# Editing a minibinder against a bacterial DAGKc domain protein

The surface this minibinder covers, on a bacterial DAGKc domain-containing protein, is built around two exposed strand edges. Hydrophobic side chains lie between them, and charged residues, mostly lysine and arginine, line the rim. Every structure and binding outcome here is computed rather than measured.

Target sequence: MYYYIYDEFVSNKKYERELIAIENRLADLGIAGRVARLALFKHAEALIADELRRGQIETVVVVGNDQTVHKVSDAISGYDVALGLIPLGPDNQFGKMLGIPLGVAAVDVLSARNIEVIDVGRLNGQRFVTGVCFPRQIGTVICDNRFTMKTERAGVIEVRNLACEADPSGGMGNPTDGLLETVIAVEPKSFFFHRASSRKKSVVGSKEIEIDFPETVIATADGKKVESSHFSITVEPLALKVITGKERMF

Starting binder: MIYKIKFKDDSVVFIFELDPGEEVEIEELPDGNVRFTFPNGLTVIFQDTKFSDLVVEIVPAEQ

Structure prediction before any mutation:
């Protein structure tokens, strides 16, 4: 059985025509199911967990964006269900990485039901599925309590299950190897910092990452901001079944 | 022993410790990268880097 979780923002009238097309396509393909609308519930996680405990749900479908995925991914933890997506509106990096189109076209991906099992990450106790981006800062990164990286100048630090953005220029992690990839890139000292040979990147695959900054910074994980001076990141191997499109980036 | 590795421009310092008998496997890859593989399976890739581009220092772990 399919269980559709509609985020609060999709109730905006500008999505009405698209939602009608989606619901018609779901019916046409015989995959219509139960619906929960997050706008109606203060404690949506408990509602989702109650429905899952009944044991009839095989697929939970997010109708929303990356923030909707973030809300739902914790609630389905520990249940043998697949996660599907119908991406709407802005901020759909995860859907892009899974090869899932926006709107009604996503329904055909759900019907085809190509399932991959992927790793997820935890950042200070919160699940993330794409990656963690940090602002340019001087920081210390410790991987698996063994390998330390200290930036001597403000640098870009990213921890990837997949990536923070579906932009090919940023590269992509491997979400099926039981590792997270930590990438550090620091601008060169020289006046001509755009020279390719002067920019150095380090990529570390590890299971546990600790990051310390000299002051509080704002990190971004799955489009959500996390404020701290210390970040503890771990991998949960093969913890999420996802329905993917043929154009997935992994 | 404690090892410190850095790029020649001092942009990042990399630090790790090896116990007696432990070794790091170092491989220059065909794509212009260098890979370090640690005994515990930890893998580090330095992109667009040859091993000769790295400065290596060794510091005793205890005195």
């Amino acid at each position: 059985m399919y269980y559709y979780i509609y985020d609060e923002f999709v109730s905006n009238k500008k999505y009405e025509r698209e939602l009608i097309a989606i619901e018609n396509r779901l019916a046409d393909l015989g995959i219509a199911g139960r619906v929960a609308r997050l706008a109606l519930f203060k404690h949506a996680e408990a509602l989702i967990a109650d429905e899952l405990r009944r044991g009839q749900i095989e697929t939970v479908v997010v109708v929303g964006n990356d923030q909707t995925v973030h809300k739902v991914s914790d609630a389905i933890s520990g249940y043998d269900v697949a996660l599907g997506l119908i991406p709407l509106g802005p901020d759909n990096q995860f859907g892009k990485m899974l090869g899932i189109p926006l709107g009604v076209a996503a329904v055909d991906v759900l019907s085809a039901r190509n399932i991959e099992v992927i790793d997820v990450g935890r950042l200070n106790g919160q699940r993330f599925v794409t990656g963690v981006c940090f602002p340019r800062q001087i920081g210390t990164v410790i991987c698996d309590n063994r390998f330390t990286m200290k930036t001597e100048r403000a640098g870009v630090i990213e921890v990837r299950n997949l990536a923070c953005e579906a932009d090919p220029s940023g590269g992509m992690g491997n979400p099926t190897d039981g590792l997270l990839e930590t990438v550090i890139a620091v601008e060169p000292k020289s006046f001509f910092f755009h020279r390719a040979s002067s920019r150095k990147k380090s990529v570390v695959g590890s299971k546990e990452i600790e990051i310390d900054f000299p002051e509080t910074v704002i990190a971004t994980a799955d489009g959500k901001k996390v404020e701290s001076s210390h970040f503890s990141i771990t991998v949960e191997p093969l913890a999420l079944k996802v329905i993917t499109g043929k154009e997935r980036m992994f | 022993m404690i090892y410190k590795i850095k790029f020649k421009d001092d942009s990042v310092v990399f630090i790790f410790e090896l116990d007696p008998g432990e070794e790091v496997e170092i491989e220059e890859l065909p794509d212009g990268n260098v890979r370090f593989t640690f005994p515990n399976g930890l893998t580090v890739i330095f992109q667009d880097t040859k091993f000769s581009d790295l400065v290596v220092e060794i510091v005793p772990a205890e005195q």

The binder has 63 residues, so any higher number belongs to the target. Its strand 2 and the preceding loop pair with the target's backbone from Thr148 to Glu152, while strand 5 and the following loop run along Lys201 to Gly205. Each trial edits the incumbent, the best design so far, and only an improvement is carried forward.

## Trial 1: F7I+V13T

Binder Phe7, in strand 1, rests against target Lys200. Val13, in strand 2, pairs with the backbone of Lys150 and touches Glu152. The binder bearing F7I+V13T is predicted to stick far worse than the incumbent.

No reliable bound arrangement emerges. A smaller side chain at 7 or a more polar one at 13 may unsettle the binder's sheet, but their effects cannot be separated.

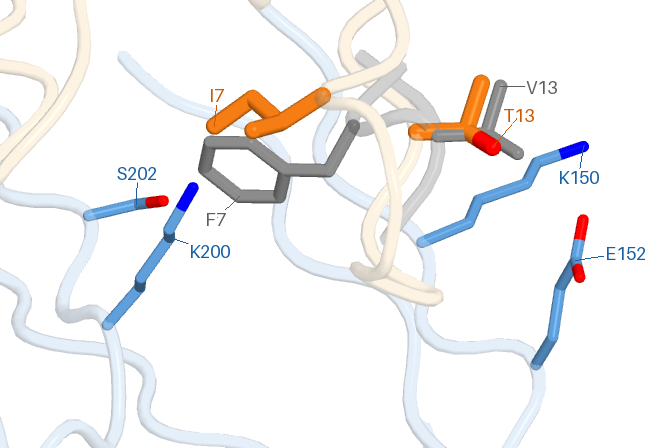
F7I+V13T, with old side chains in gray, new ones in orange, and target Lys150, Glu152, Lys200 and Ser202 in blue. These views use one predicted model apiece and draw its polar contacts as dashes; some don't hold up in repeat predictions, and the text doesn't count them.

## Trial 2: D10G

Binder Asp10 sits in a loop and only grazes target Glu152 and Arg153. D10G gives a far worse predicted binder.

The model cannot place it confidently on the target. Such faint contacts do not explain this, though glycine's flexibility may loosen the turn leading into strand 2.

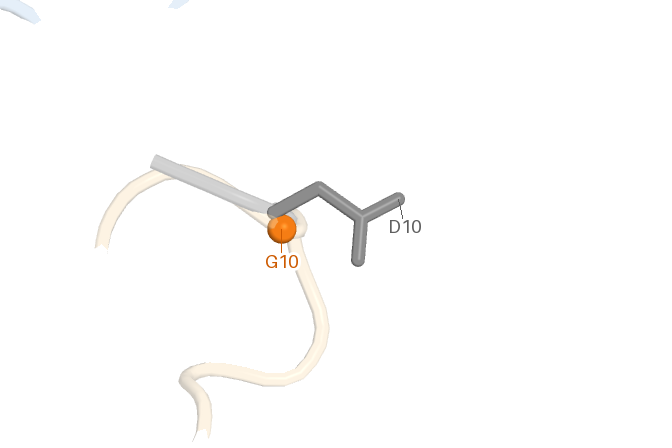
D10G, with the variant laid onto the earlier design's pose.

## Trial 3: S11G+F46L+Q47Y

Binder loop residue Ser11 pairs with target Glu152 and touches Val186. Phe46, in strand 5, hardly reaches the target, while Gln47 pairs with Lys201 and lies against it and Val203. According to the model, S11G+F46L+Q47Y likely enhances binding, and it becomes the incumbent.

Both backbone pairings survive, Leu46 meets Ser202, and Tyr47 covers Lys201 and Val203. Salt bridges rearrange, now linking binder Lys8, Asp9 and Asp10 to Glu152, Lys200 and Arg153, respectively. Glycine may ease the turn and tyrosine may pack better, but no single edit can take the credit.

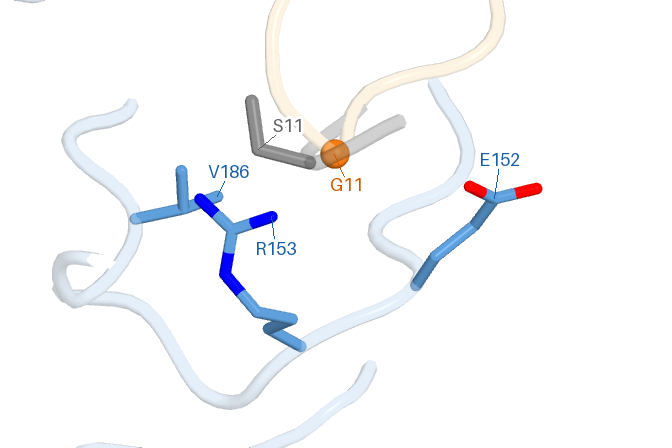
S11G beside target Glu152, Arg153 and Val186.

## Trial 4: I45S+L46Y+D48Q

Binder Ile45, in strand 5, pairs with target Val203, Leu46 touches Ser202, and loop residue Asp48 makes a backbone hydrogen bond to Lys200. The computed verdict on I45S+L46Y+D48Q is a large loss.

Ser45 and Tyr46 keep their predecessors' contacts, but Gln48 loses the hydrogen bond, and the salt bridges from Lys8, Asp9 and Asp10 disappear. The disturbance seems to spread beyond the edited strand.

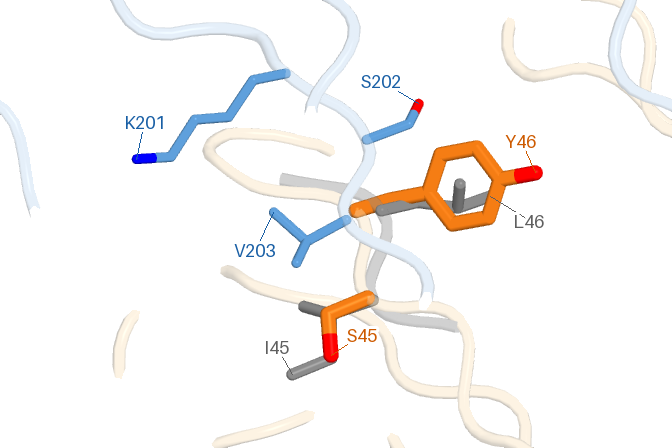
I45S+L46Y beside target Lys201, Ser202 and Val203.

## Trial 5: Y47D

Binder Tyr47, just past strand 5, lies across target Lys201 and Val203. The binder bearing Y47D is expected to hold the target less well than the incumbent.

Asp47 still pairs with and touches Lys201 but gives up Val203. Although a negative charge looks attractive beside lysine, covering the nonpolar valine probably matters more.

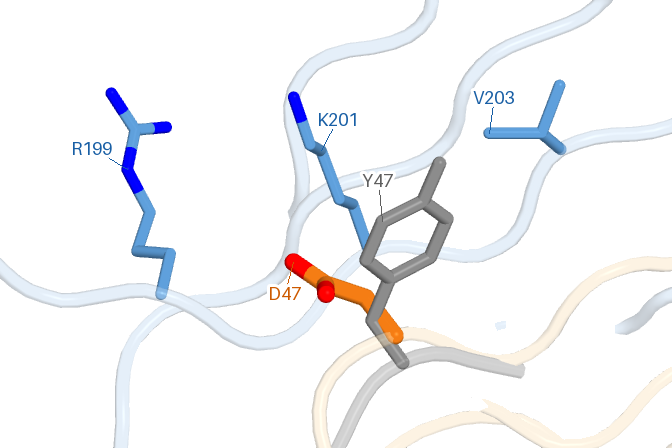
Y47D beside target Arg199, Lys201 and Val203.

## Trial 6: I45T

Binder Ile45 holds target Val203 backbone to backbone. I45T brings essentially no change in predicted binding, so Ile45 stays.

Thr45 makes the same pairing. Threonine, like isoleucine, branches at its beta carbon and suits a strand, which may be enough for a contact made by the main chain.

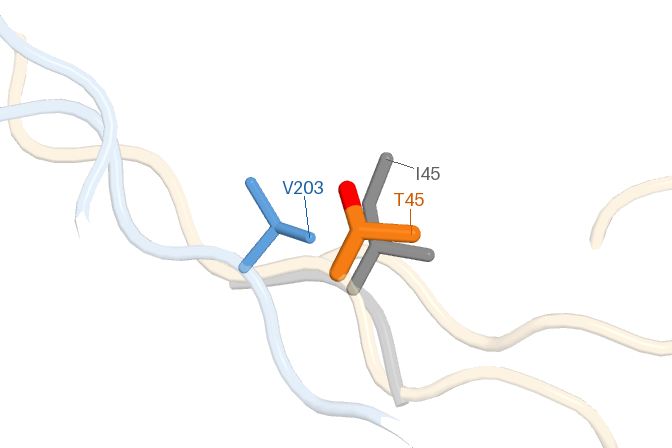
I45T beside target Val203.

## Trial 7: V12I+F16Y

In binder strand 2, Val12 touches target Met149 and Val186, and Phe16 leans on Arg146 and Phe147. The model suggests that V12I+F16Y strengthens binding, and both edits are kept.

Ile12 additionally reaches Ile184, while Tyr16 keeps the ring contacts and adds a hydrogen bond to Arg146. Either small extension could help, since each adds an interaction while preserving the packing.

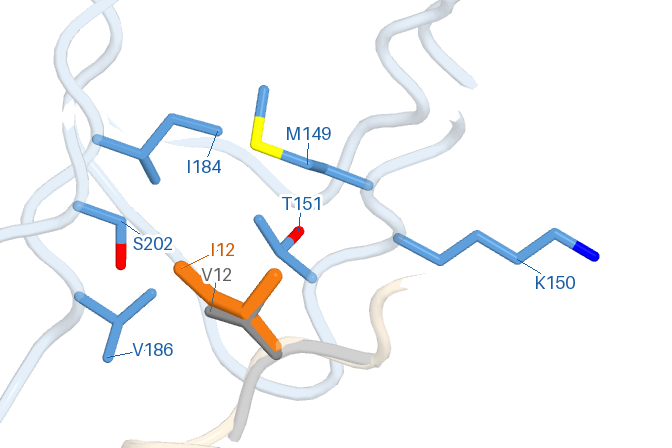
V12I among target residues including Met149, Ile184 and Val186.

## Trial 8: L42R

Binder Leu42, in strand 5, nestles among target Cys143, Asp144, Phe147 and Val204. For L42R, the predicted verdict is a heavy loss.

Arg42 forms a salt bridge with Asp144 but leaves the hydrophobic residues, and neighboring Thr43 loses its pairing with Gly205. The charge pair apparently cannot repay the lost packing.

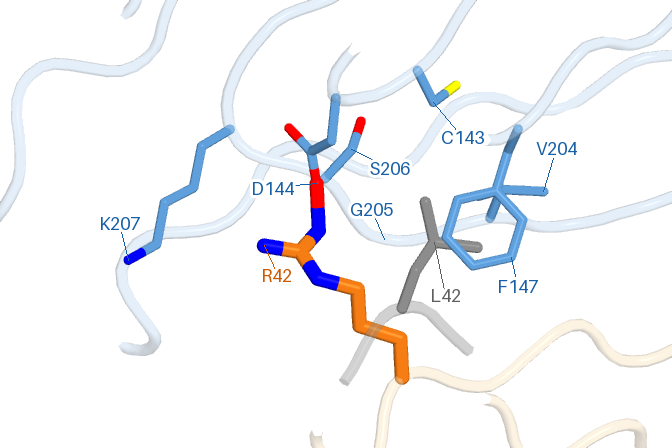
L42R among target residues including Cys143, Asp144, Phe147 and Val204.

## Trial 9: Y16K+N33G+V44F

Binder Tyr16 contacts target Arg146 and Phe147, Asn33 in strand 4 hydrogen-bonds to Arg199, and Val44 in strand 5 sits against Phe147 and Val204. With Y16K+N33G+V44F, the binder is predicted to stick much less well than the incumbent.

Lys16 puts a positive charge near Arg146, Gly33 has no lasting target contact, and Phe44 extends to Ser202. Repulsion, a lost hydrogen bond and crowding are all plausible causes.

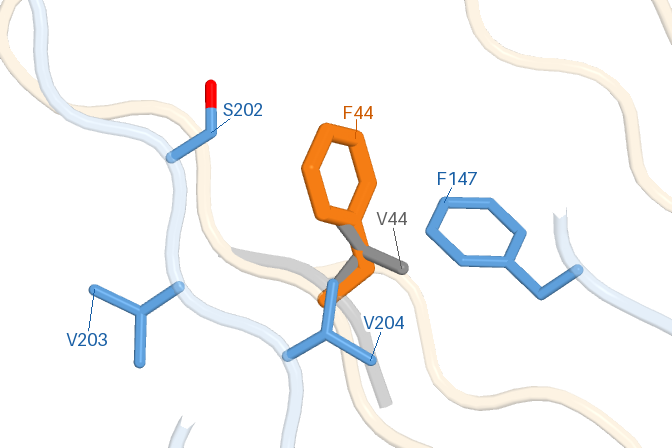
V44F beside target Phe147, Ser202, Val203 and Val204.

## Trial 10: V13P+F14Y

Binder Val13 pairs with target Lys150, and its strand neighbor Phe14 fits against Phe147, Met149 and Ser202. V13P+F14Y makes a far weaker binder in the prediction.

No convincing complex forms. Proline lacks the backbone NH used in strand pairing, and tyrosine brings a hydroxyl into a largely nonpolar site, so either could be responsible.

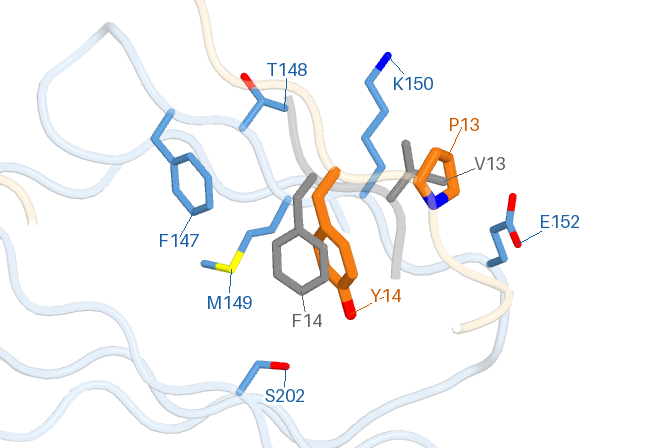
V13P+F14Y laid onto the earlier design's pose, near target Phe147, Met149, Lys150 and Ser202.

## Trial 11: L18E+I45M

Binder Leu18, in strand 2, just brushes target Arg146, while Ile45 pairs with Val203. By the model's account, L18E+I45M likely diminishes binding.

Met45 keeps the pairing. Glu18 forms no salt bridge with Arg146, and binder Tyr16 and Asp19 lose their contacts with that arginine. This rearrangement may be the cost, though losing beta branching at 45 could contribute.

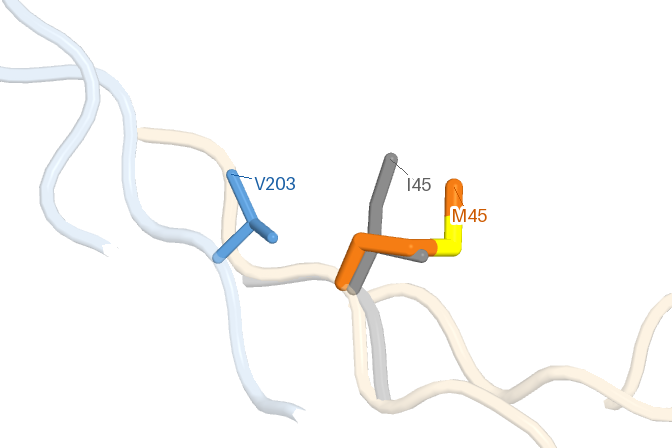
I45M beside target Val203.

## Trial 12: L42K+I45V

Binder Leu42 covers the patch around target Phe147 and Val204, and Ile45 holds the backbone of Val203. The modelled verdict on L42K+I45V is a large loss.

Lys42 trades hydrophobic packing for a salt bridge with Asp144, and strand 5 loses its pairing at both Gly205 and Val203. The resemblance to L42R points toward lysine, although valine is not tested alone.

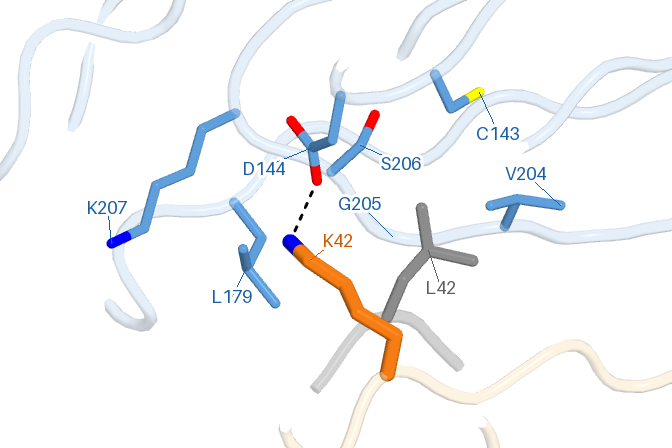
L42K among target residues including Cys143, Asp144, Val204 and Gly205.

## Trial 13: E17P

Binder Glu17, late in strand 2, makes a backbone hydrogen bond to target Arg146. The binder bearing E17P is predicted to stick better than the incumbent and replaces it.

Pro17 keeps that bond and lays its ring against Arg146. The added packing and a stiffer backbone may outweigh what is lost: the Tyr16 hydrogen bond and Asp19 salt bridge to Arg146, and the Thr43 pairing with Gly205.

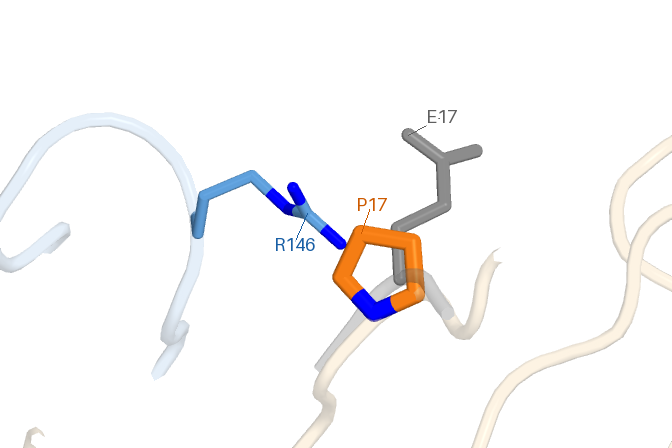
E17P beside target Arg146.

## Trial 14: F14Y

Binder Phe14 sits mid-interface against target Phe147, Met149 and Ser202. F14Y alone yields a much poorer predicted binder.

Tyr14 keeps those neighbors and even hydrogen-bonds to Ser202, but the binder shifts, Ile12 leaves Met149, and the Lys8 and Asp9 salt bridges break. The site seems to have no room for a hydroxyl, which may also account for some of the loss in trial 10.

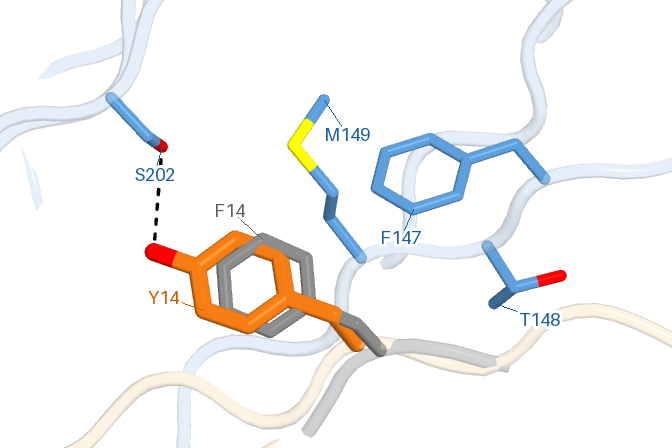
F14Y beside target Phe147, Thr148, Met149 and Ser202.

## Trial 15: P17A+I45V+L46I

Binder Pro17 rests on target Arg146, Ile45 pairs with Val203, and Leu46 now only skims Lys201 and Ser202. The model indicates that P17A+I45V+L46I likely weakens binding sharply.

Ala17 gains backbone pairing with Arg146 but loses the ring's packing, and Ile12 slips off Met149. Contacts at 45 and 46 are unchanged. Removing proline may matter, but the contacts do not explain so large a drop.

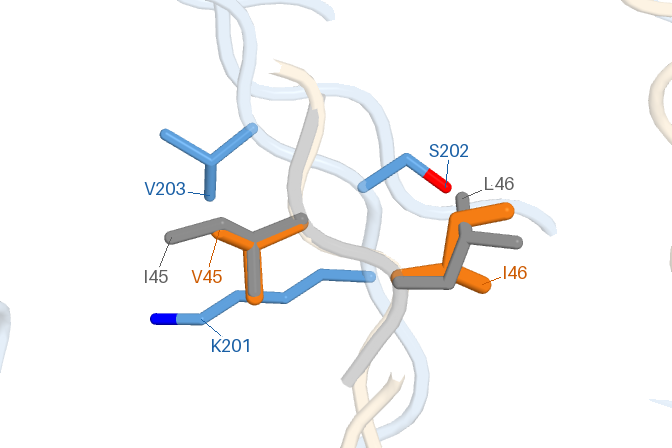
I45V+L46I beside target Lys201, Ser202 and Val203.

## Trial 16: D10P+D31S+D48V

All three aspartates lie in binder loops. Asp10 forms a salt bridge with target Arg153, both Asp10 and Asp48 touch Lys200, and Asp31 has no consistent target partner. The computed verdict on D10P+D31S+D48V is a steep loss.

Pro10 and Val48 scarcely meet the target, Ser31 stays out of contact, and Asp9 loses its bridge to Lys200. Removing negative charge near this positive rim probably hurts, and proline may distort the turn.

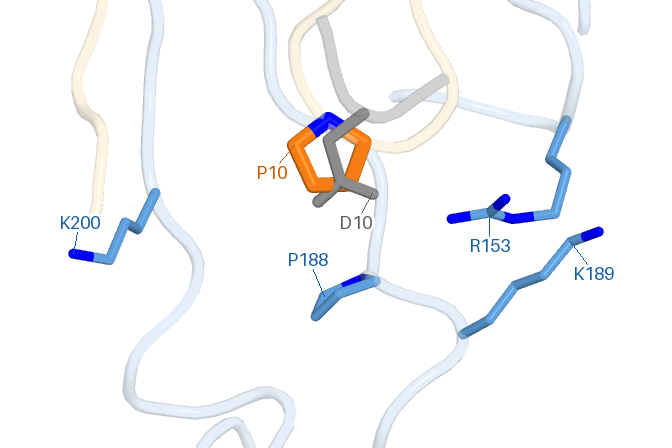
D10P beside target Arg153, Pro188, Lys189 and Lys200.

## Trial 17: G11S+I12V

Binder Gly11 pairs with target Glu152, and Ile12 touches Met149, Ile184 and Val186. The binder bearing G11S+I12V, which restores two starting residues, is expected to stick about as well as the incumbent, which stays.

Both restored residues pack against Val186. The Lys8, Asp9 and Asp10 salt bridges go, while binder Asp53 gains one with Lys200. New contacts may offset lost ones, or the gains in trials 3 and 7 may owe more to their other edits.

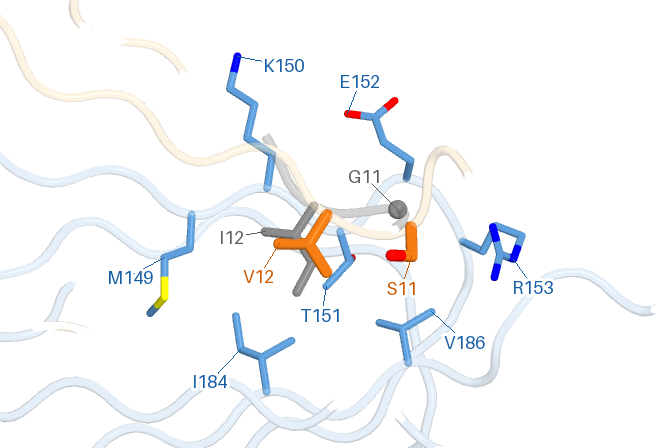
G11S+I12V among target residues including Met149, Glu152, Ile184 and Val186.

## Trial 18: G11M+V44W

Binder Gly11 meets target Glu152 through its backbone, and Val44 fits against Phe147 and Val204. G11M+V44W produces a far worse binder in the model.

Met11 adds packing on Glu152 and Trp44 hydrogen-bonds to Ser202, but the binder moves, losing the same contacts as with F14Y. Tryptophan may wedge the interface apart, in keeping with the V44F variant, though neither bulky edit is tested alone.

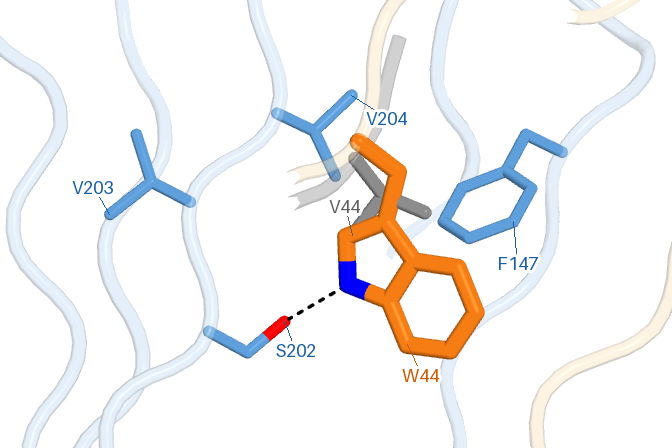
V44W beside target Phe147, Ser202, Val203 and Val204.

## What this target wants

The best design comes from trial 13. It carries S11G+V12I+F16Y+E17P+F46L+Q47Y, has a confidently modelled interface, and is predicted to bind far better than the start.

Final binder: MIYKIKFKDDGIVFIYPLDPGEEVEIEELPDGNVRFTFPNGLTVILYDTKFSDLVVEIVPAEQ

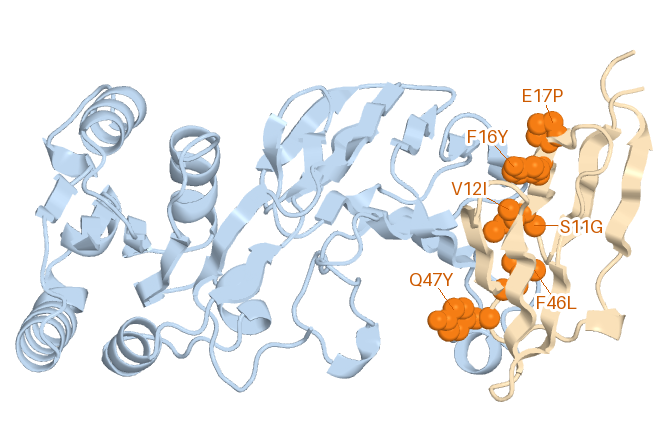
The final complex, with the target in pale blue, the binder in pale orange, and side chains that differ from the start as orange spheres.

The predictions favor a binder that pairs with both target strand edges, through positions 11, 13 and 15 on one side and 45 and 47 on the other. Between them, they favor closely fitted hydrophobic side chains around target Phe147: phenylalanine at 14, leucine at 42 and probably a small residue such as valine at 44.

At the rim, they favor an aromatic ring at 16 and proline at 17 against target Arg146, a side chain at 47 that reaches Val203, and acidic loops near Arg153 and Lys200, particularly aspartate at 10. There is some latitude: serine at 11 with valine at 12 is tolerated, as is threonine at 45.

The predictions argue against positive charge at 42, a hydroxyl at 14, glycine at 10 and aspartate at 47. Less directly, combined edits warn against bulky rings at 44, lysine at 16 and proline at 10 or 13. On this surface, a new hydrogen bond or salt bridge appears to be a poor trade whenever it disturbs the hydrophobic fit.